The target is the addiction module toxin RelE from Coriobacteriia.

Target sequence (residues named without a prefix): MNYTEGFLDDAAAIWSERVKRSLVQALAALESFPEIGSTDVADSIRERYGSEVRKMTVGSFILVYEYDRTADEVWVYGLVPMRRAR

Starting antibody Fv (heavy chain H: and light chain L:, each numbered sequentially): VH: QVQLVESGGGVVRPGRSLRLSCAASGFTVSSYNMNWVRQAPGKGLEWVAYIGFDPNTKYYRDSVKGRFTISRDDSKNTLYLQMNSLRTEDTAVYYCARYYVGNFYYGENESGMDVWGLGTTVTVSS VL: DIVMTQSPLSLSVTPGEPASISCRSSQSRVNSFSSLYLDWYLQKPGHSPQLLIYLISNRASGVPDRFSGSGSGTEYTLKISRVEAEDVGVYYCMQVRKSIFTFGQGTKLEIK

Predicted starting complex, target first:
Amino acid sequence: MNYTEGFLDDAAAIWSERVKRSLVQALAALESFPEIGSTDVADSIRERYGSEVRKMTVGSFILVYEYDRTADEVWVYGLVPMRRAR
Amino acid sequence: QVQLVESGGGVVRPGRSLRLSCAASGFTVSSYNMNWVRQAPGKGLEWVAYIGFDPNTKYYRDSVKGRFTISRDDSKNTLYLQMNSLRTEDTAVYYCARYYVGNFYYGENESGMDVWGLGTTVTVSS
Amino acid sequence: DIVMTQSPLSLSVTPGEPASISCRSSQSRVNSFSSLYLDWYLQKPGHSPQLLIYLISNRASGVPDRFSGSGSGTEYTLKISRVEAEDVGVYYCMQVRKSIFTFGQGTKLEIK
């Protein structure tokens, strides 16, 4: 699993222990199921993070990531509030 | 009531084919990850195949790759396992199982193979 | 492939006594996060398997609180604080990684 600085900054801003717990579960799910996330992402998310990203719901946030099948690598890009993931 | 019912098992000779069906009621199969798990007589549980929310996402145990195909018919709410080139080692009770790993809303999310069918028996012998 | 190794393979317990079953994953550890997708299943004689514990330590709906799960890294444990007659059967751990599901070989629990 690979984490960008942008994701680490987003995650560091999370104060809620419930959201932190949900985030840990979601990241573990990516290790077990790299293709679990939806490819149906908003244009604003594709514009910011790239055209090949997937999304997962984590509390009131969207976890944005990409799975590189050739390298078998997951790249975690961001954690975006749902109100900003239109 | 949530239920899974397998069918299509039988006795066949090696090299033949069978198609197993798993009819779901009380939930929509396309909303879950679905699995086939088998159990040879007197042996433990062995995972066989998985189909994700995206029906093109499919995974198999190595010993069945190229011989078995998992698939789903959403209009019939039914999971399938096409088993070709059957071997005596494929003799088992075959279960279908629903695997939940869902949205990570506030609080703790359930997961795991929470619904299992009753199983259908496949016997491959000369 | 991951190998899940259970210990013991067979367990005979007096009713009311505790029981403990361990599960070891052959896969050396996750760099960033512990794998949370470790489940325990019970197959009672003549029945389909049923989920007992998910995400290492969470009890499935309807599972009595005498069952508990714990562990991290490569070592996981299922404990039964007081074994009852209805607890007989075969217990399996299961781990999911990269969409591959791996069961342990099973632990048969019997009443003395």

All structures and changes in binding described here are computed predictions, not laboratory measurements.

## Variant 1: H:T57H/L:F101R

With H:T57H/L:F101R, the antibody is expected to be a weaker binder than the starting design. The swaps put an imidazole in CDR-H2 and exchange an aromatic ring for a positive charge in CDR-L3. Neither design is placed reliably on the target, so contacts cannot explain the difference. The start remains the running best.

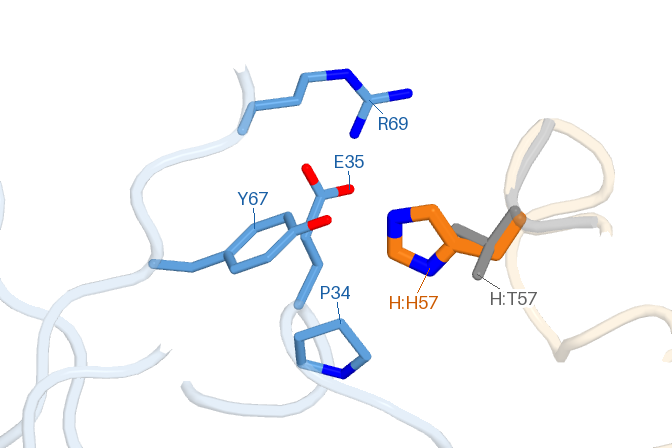
H:T57H near target Pro34, Glu35, Tyr67 and Arg69, with the old binder laid onto the new pose, the old side chain gray, the new one orange and target residues blue. These views use one predicted model apiece and draw its polar contacts as dashes; a bond that most other predictions lack is treated as absent in the text.

## Variant 2: H:F104Y/L:L36R

The modelled interaction gets weaker with H:F104Y/L:L36R. A CDR-H3 ring gains a hydroxyl and a CDR-L1 leucine gives way to a charged side chain, but the binding geometry is still too uncertain to interpret. The pair is dropped.

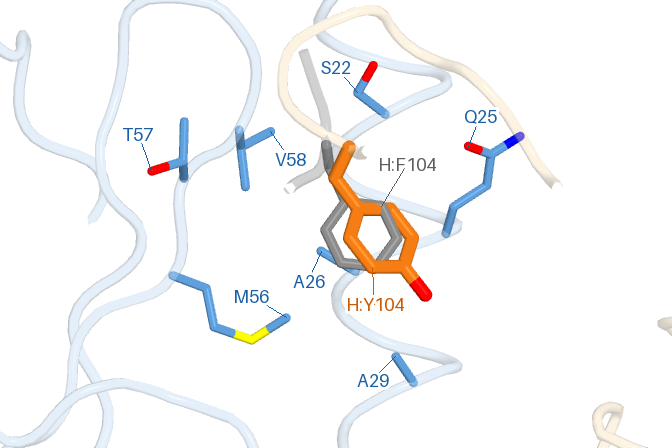
H:F104Y beside target Gln25, Ala26, Ala29, Met56 and Val58.

## Variant 3: L:F33L/L:K98R

L:F33L/L:K98R makes the modelled interaction much stronger, and a well-defined complex emerges. L:Leu33 rests against Val24, Leu27 and Ala28 on a target helix. L:Arg98 forms salt bridges with Glu31 and Asp72, lies against Pro34, and hydrogen-bonds to the backbone of Glu31 and Ser32.

Arginine's broad guanidinium group plausibly suits the neighbouring carboxylates, while leucine matches the nonpolar helix face. This variant cannot divide the credit between them. Both enter the running best.

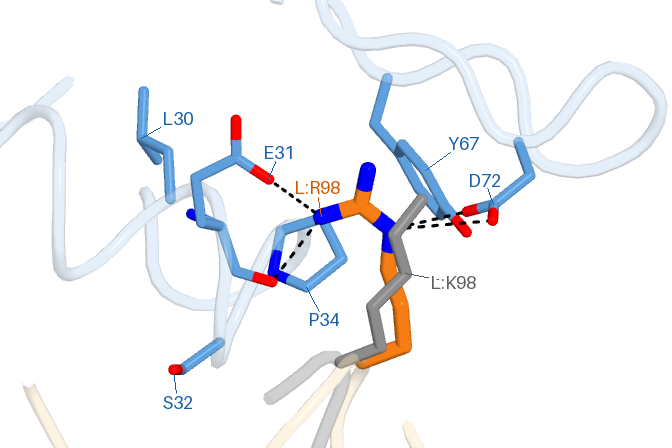
L:K98R among target Glu31, Ser32, Pro34 and Asp72.

## Variant 4: H:Y59R

H:Y59R is expected to give a weaker binder. In CDR-H2, H:Tyr59 hydrogen-bonds to Glu35 on a target loop. Arginine makes a salt bridge there instead, but also brings its charge close to target Arg69, and that repulsion may outweigh the gain. Further away, H:Asn109 loses its hydrogen bond to Gln25, and L:Leu33 and L:Leu36 leave Ala28. Tyrosine stays.

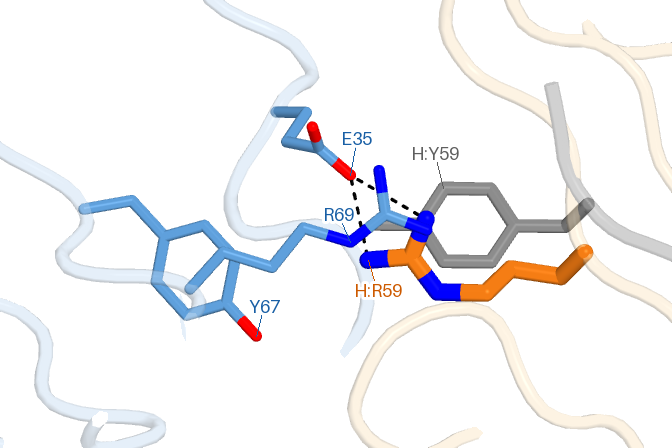
H:Y59R with target Glu35, Tyr67 and Arg69.

## Variant 5: H:Y59N/L:L36V

Under H:Y59N/L:L36V, the modelled interaction gets weaker. H:Asn59 lacks tyrosine's hydrogen bond to Glu35, and L:Val36 gives up leucine's contact with Ala28. The bond from L:Arg97 to the Glu31 backbone also disappears. Both replacements may simply be too short to reach their partners, and neither is kept.

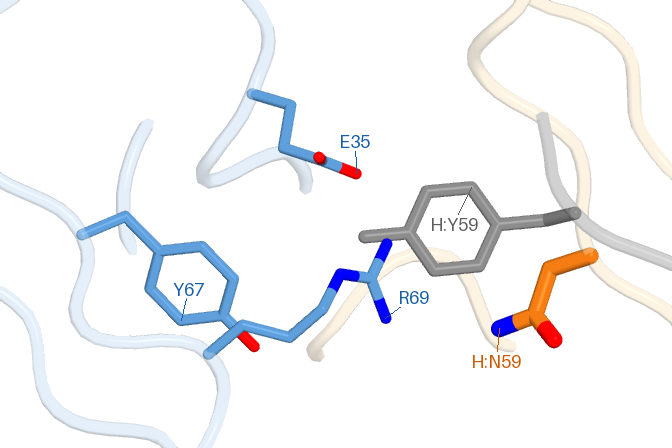
H:Y59N with target Glu35, Tyr67 and Arg69.

## Variant 6: H:N33I

The H:N33I variant is expected to be a stronger binder. The original CDR-H1 asparagine has no lasting partner, whereas isoleucine settles against target Phe33. A branched hydrocarbon probably covers this aromatic ring better than a polar amide can. L:Arg98 also gains a hydrogen bond to the Asp72 backbone. The swap joins the running best.

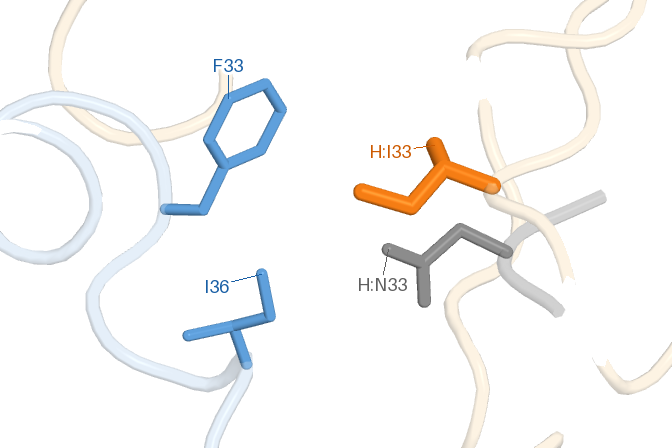
H:N33I next to target Phe33 and Ile36.

## Variant 7: H:Y59I/L:S34K

The modelled interaction becomes much weaker with H:Y59I/L:S34K. Isoleucine has no hydroxyl to offer Glu35 and only grazes it and Arg69. In CDR-L1, L:Ser34 sits against Glu31, but lysine finds no stable contact despite its complementary charge. New hydrogen bonds from H:Asp54 to Thr39 and L:Ser99 to Glu35 apparently fail to compensate, and the pair is set aside.

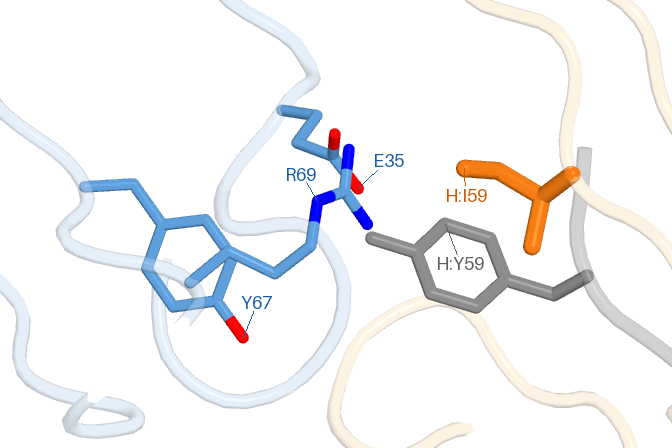
H:Y59I with target Glu35, Tyr67 and Arg69.

## Variant 8: H:Y50M/L:R98Y

H:Y50M/L:R98Y is expected to produce a much weaker binder. L:Tyr98 preserves the main-chain hydrogen bonds to Glu31 and Ser32 and still meets Pro34, but a neutral ring cannot form arginine's salt bridges with Glu31 and Asp72. H:Met50 loses only a glancing contact with target Phe33. The missing charge is a plausible cause, though the swaps are not separated. Both are discarded.

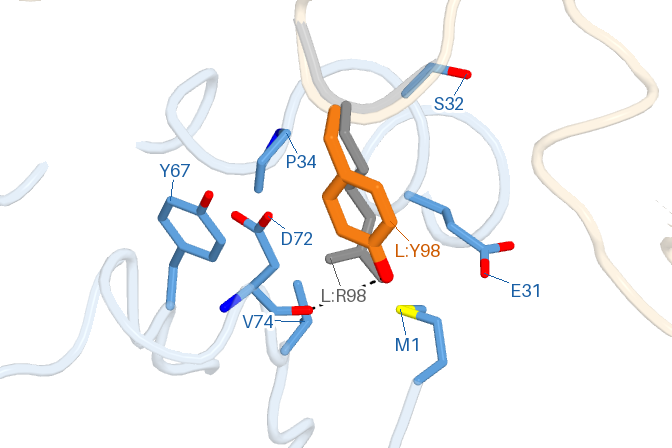
L:R98Y among target Glu31, Ser32, Pro34 and Asp72.

## Variant 9: H:Y106S/L:V96L

With H:Y106S/L:V96L, the modelled interaction gets far weaker. Position H:106 stays peripheral, near Arg18. L:Val96 touches Ser32 and Phe33, whereas leucine holds only Ser32. H:Tyr99 also leaves Phe33 and L:Tyr37 leaves Ser32, although H:Tyr50 moves against Phe33. The pattern suggests a snug region with little room for a larger side chain. The running best is unchanged.

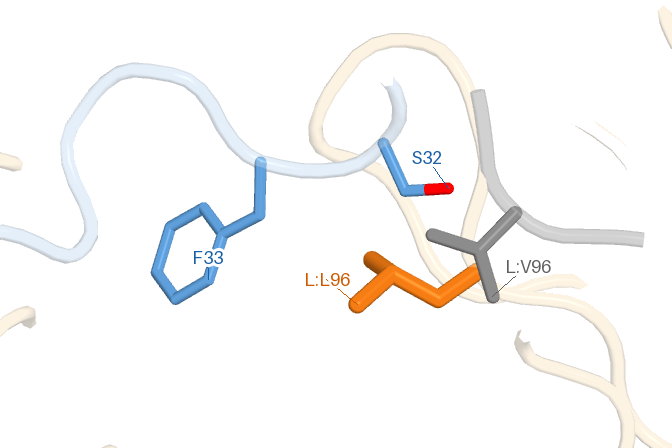
L:V96L beside target Ser32 and Phe33.

## Variant 10: H:E108Y/L:L33F

A weaker binder is expected from H:E108Y/L:L33F. H:Tyr108 loses glutamate's faint contact with Gln25. The restored L:Phe33 meets Val24, Leu27 and Ala28 just as leucine does, while its neighbour L:Ser34 slips off Glu31. The ring may disturb CDR-L1, but these small differences do not clearly explain the result. Neither swap is retained.

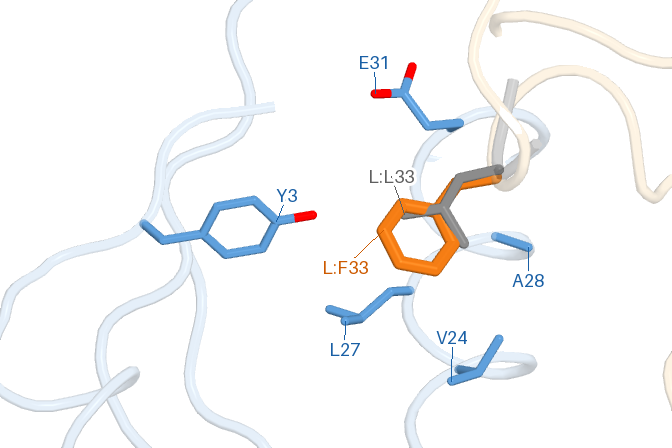
L:L33F near target Val24, Leu27, Ala28 and Glu31.

## Variant 11: H:Y105A/L:L36R

The modelled interaction gets stronger with H:Y105A/L:L36R. H:Tyr105 lies across target Thr57, Gly59 and Met82, with a backbone hydrogen bond to Arg18. Alanine keeps only Thr57, but now bonds to it backbone to backbone, and H:Phe104 gains contact with Val58. The smaller side chain may let CDR-H3 align with this target strand.

L:Arg36 maintains leucine's contact with Ala28, presumably through its aliphatic stem. That swap was also part of variant 2, before a defined complex existed, and its own contribution is unresolved. Both swaps are carried forward.

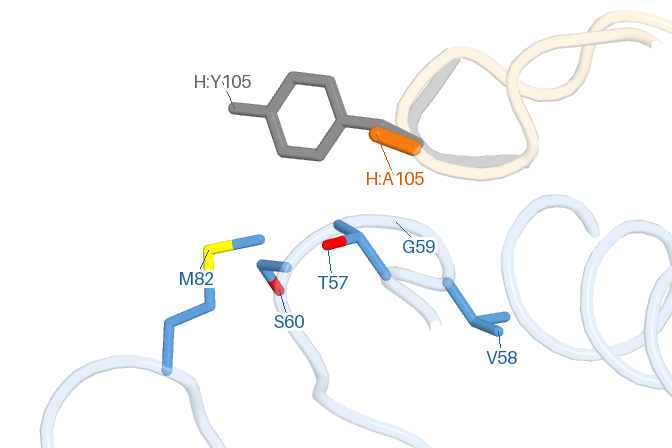
H:Y105A alongside target Thr57, Val58, Gly59 and Met82.

## Variant 12: H:V101M/L:Y37V

The H:V101M/L:Y37V variant is expected to be a much weaker binder. H:Met101 retains valine's contacts with Phe33 and Ile36 and adds Ala29. L:Tyr37, however, spans Ala28, Ala29, Ser32 and Phe33, while valine reaches only Ala28 and Ser32. CDR-H2 also loses contacts with Glu35 and Arg69. A broad ring may be needed to cover the end of the helix, or methionine may crowd it. The running best stands.

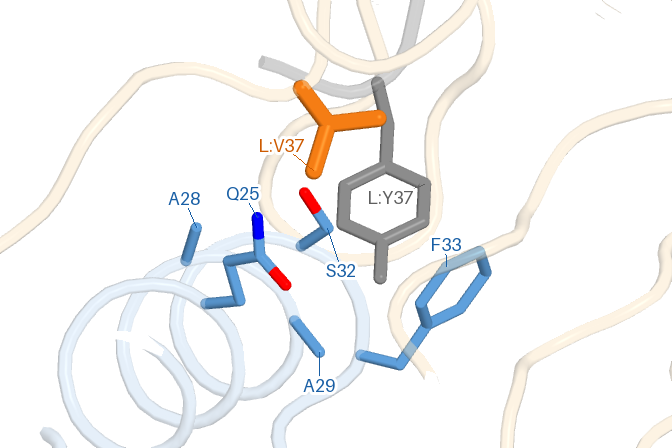
L:Y37V facing target Ala28, Ala29, Ser32 and Phe33.

## Variant 13: H:T57D/H:N109D

H:T57D/H:N109D makes the modelled interaction weaker. H:Thr57 rests against Glu35, so aspartate here sets one negative charge beside another, which may cost more than its new salt bridge to Arg54 returns. H:Asp109 touches Gln25 as asparagine does. Both swaps are dropped.

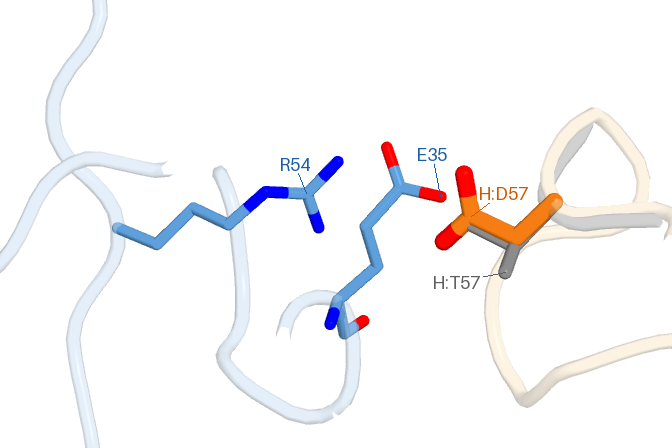
H:T57D with target Glu35 and Arg54.

## Variant 14: H:D54E/H:G107Q

The modelled interaction is essentially unchanged by H:D54E/H:G107Q. Where aspartate has no persistent contact, the longer H:Glu54 hydrogen-bonds to Thr39 and pairs with Arg54. H:Gln107, like glycine, only skims the target. Meanwhile H:Phe104 loses Val58 and H:Ala105 loses its backbone bond to target Thr57, so gains in one loop may cancel losses in another. The pair is not adopted.

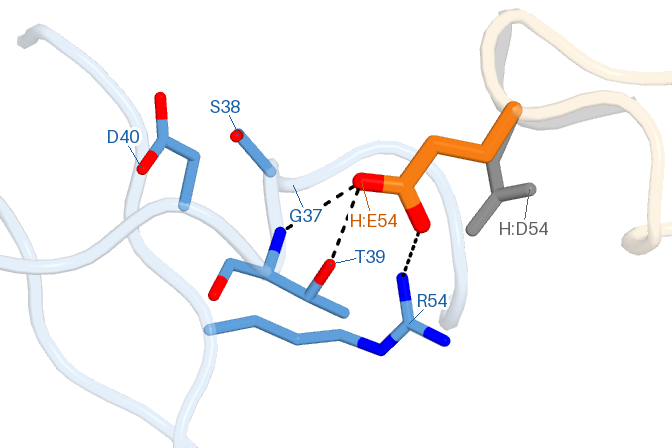
H:D54E near target Ser38, Thr39, Asp40 and Arg54.

## Variant 15: L:R36T

With L:R36T, the antibody is expected to be a weaker binder. Threonine loses arginine's contact with Ala28, L:Ser34 leaves Glu31, and L:Arg98 loses a hydrogen bond to the Glu31 backbone. Like valine in variant 5, this short, β-branched residue seems unable to span a gap that leucine and arginine can cross. Arginine remains.

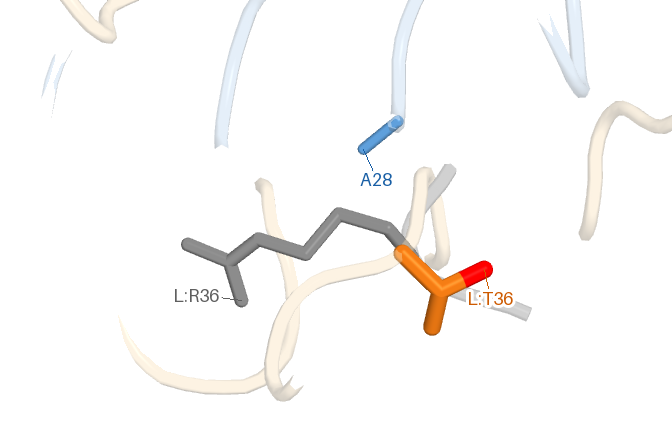
L:R36T opposite target Ala28.

## Variant 16: H:K58S/H:F104R

After H:K58S/H:F104R, the modelled interaction is much weaker. H:Phe104 nestles between the target helix (Gln25, Ala26, Ala29) and strand (Met56, Val58), with a main-chain bond to Gly59. Arginine holds none of these, probably because its charge is ill suited to a largely nonpolar groove. H:Ala105 detaches from target Thr57, and H:Ser58 lacks lysine's backbone bond to Arg69, so either swap may contribute. Neither is kept.

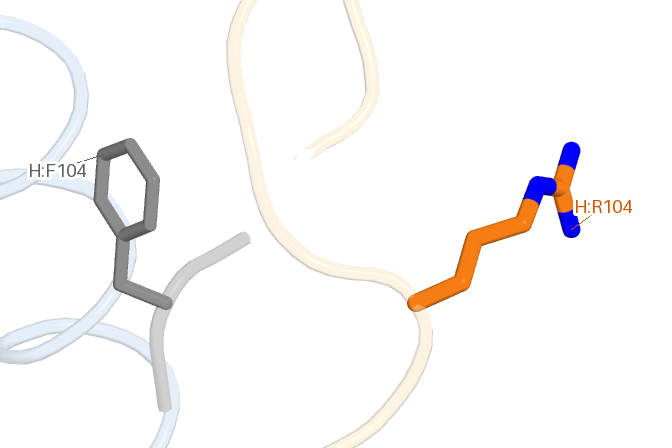
H:F104R with the old binder laid onto the new pose and no target residue close enough to be drawn.

## What the predictions favor

The best design overall is variant 11, which carries H:N33I/H:Y105A/L:F33L/L:L36R/L:K98R. Its interface is confidently modelled, and it is expected to be a much stronger binder than the start.

Final sequence: VH: QVQLVESGGGVVRPGRSLRLSCAASGFTVSSYIMNWVRQAPGKGLEWVAYIGFDPNTKYYRDSVKGRFTISRDDSKNTLYLQMNSLRTEDTAVYYCARYYVGNFAYGENESGMDVWGLGTTVTVSS VL: DIVMTQSPLSLSVTPGEPASISCRSSQSRVNSLSSRYLDWYLQKPGHSPQLLIYLISNRASGVPDRFSGSGSGTEYTLKISRVEAEDVGVYYCMQVRRSIFTFGQGTKLEIK

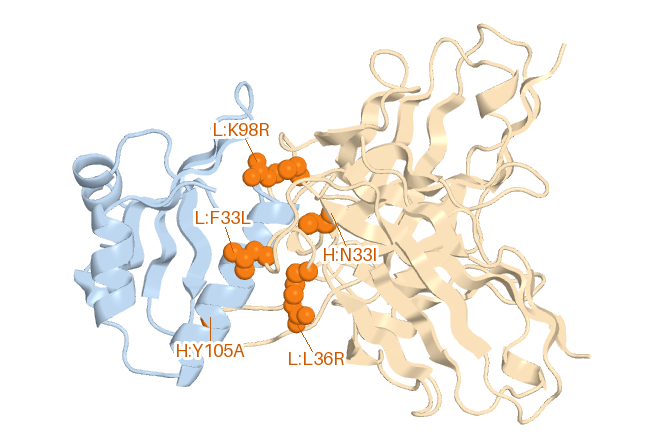
The final complex, with the target pale blue, the binder pale orange and side chains that differ from the start as orange spheres.

The predictions favor nonpolar cover for target Phe33, supplied by H:Ile33, H:Tyr99, H:Val101, L:Tyr37, L:Val96 and L:Phe101. Beside this cluster they favor arginine at L:98 to link Glu31 and Asp72, and tyrosine at H:59 to hydrogen-bond to Glu35 without repelling Arg69. CDR-H3 fares best with phenylalanine at H:104 in the groove between helix and strand, followed by a small residue at H:105 whose backbone pairs with target Thr57. In CDR-L1, leucine at L:33 and a side chain at L:36 long enough to reach Ala28 are preferred.

The predictions disfavor charges placed beside like charges at H:57 and H:59, short residues at L:36, extra bulk at L:96, and loss of the rings at L:37 and H:104. Only the preferences at H:33, H:59 and L:36 are supported by single swaps; the others are inferred from paired swaps and modelled contacts.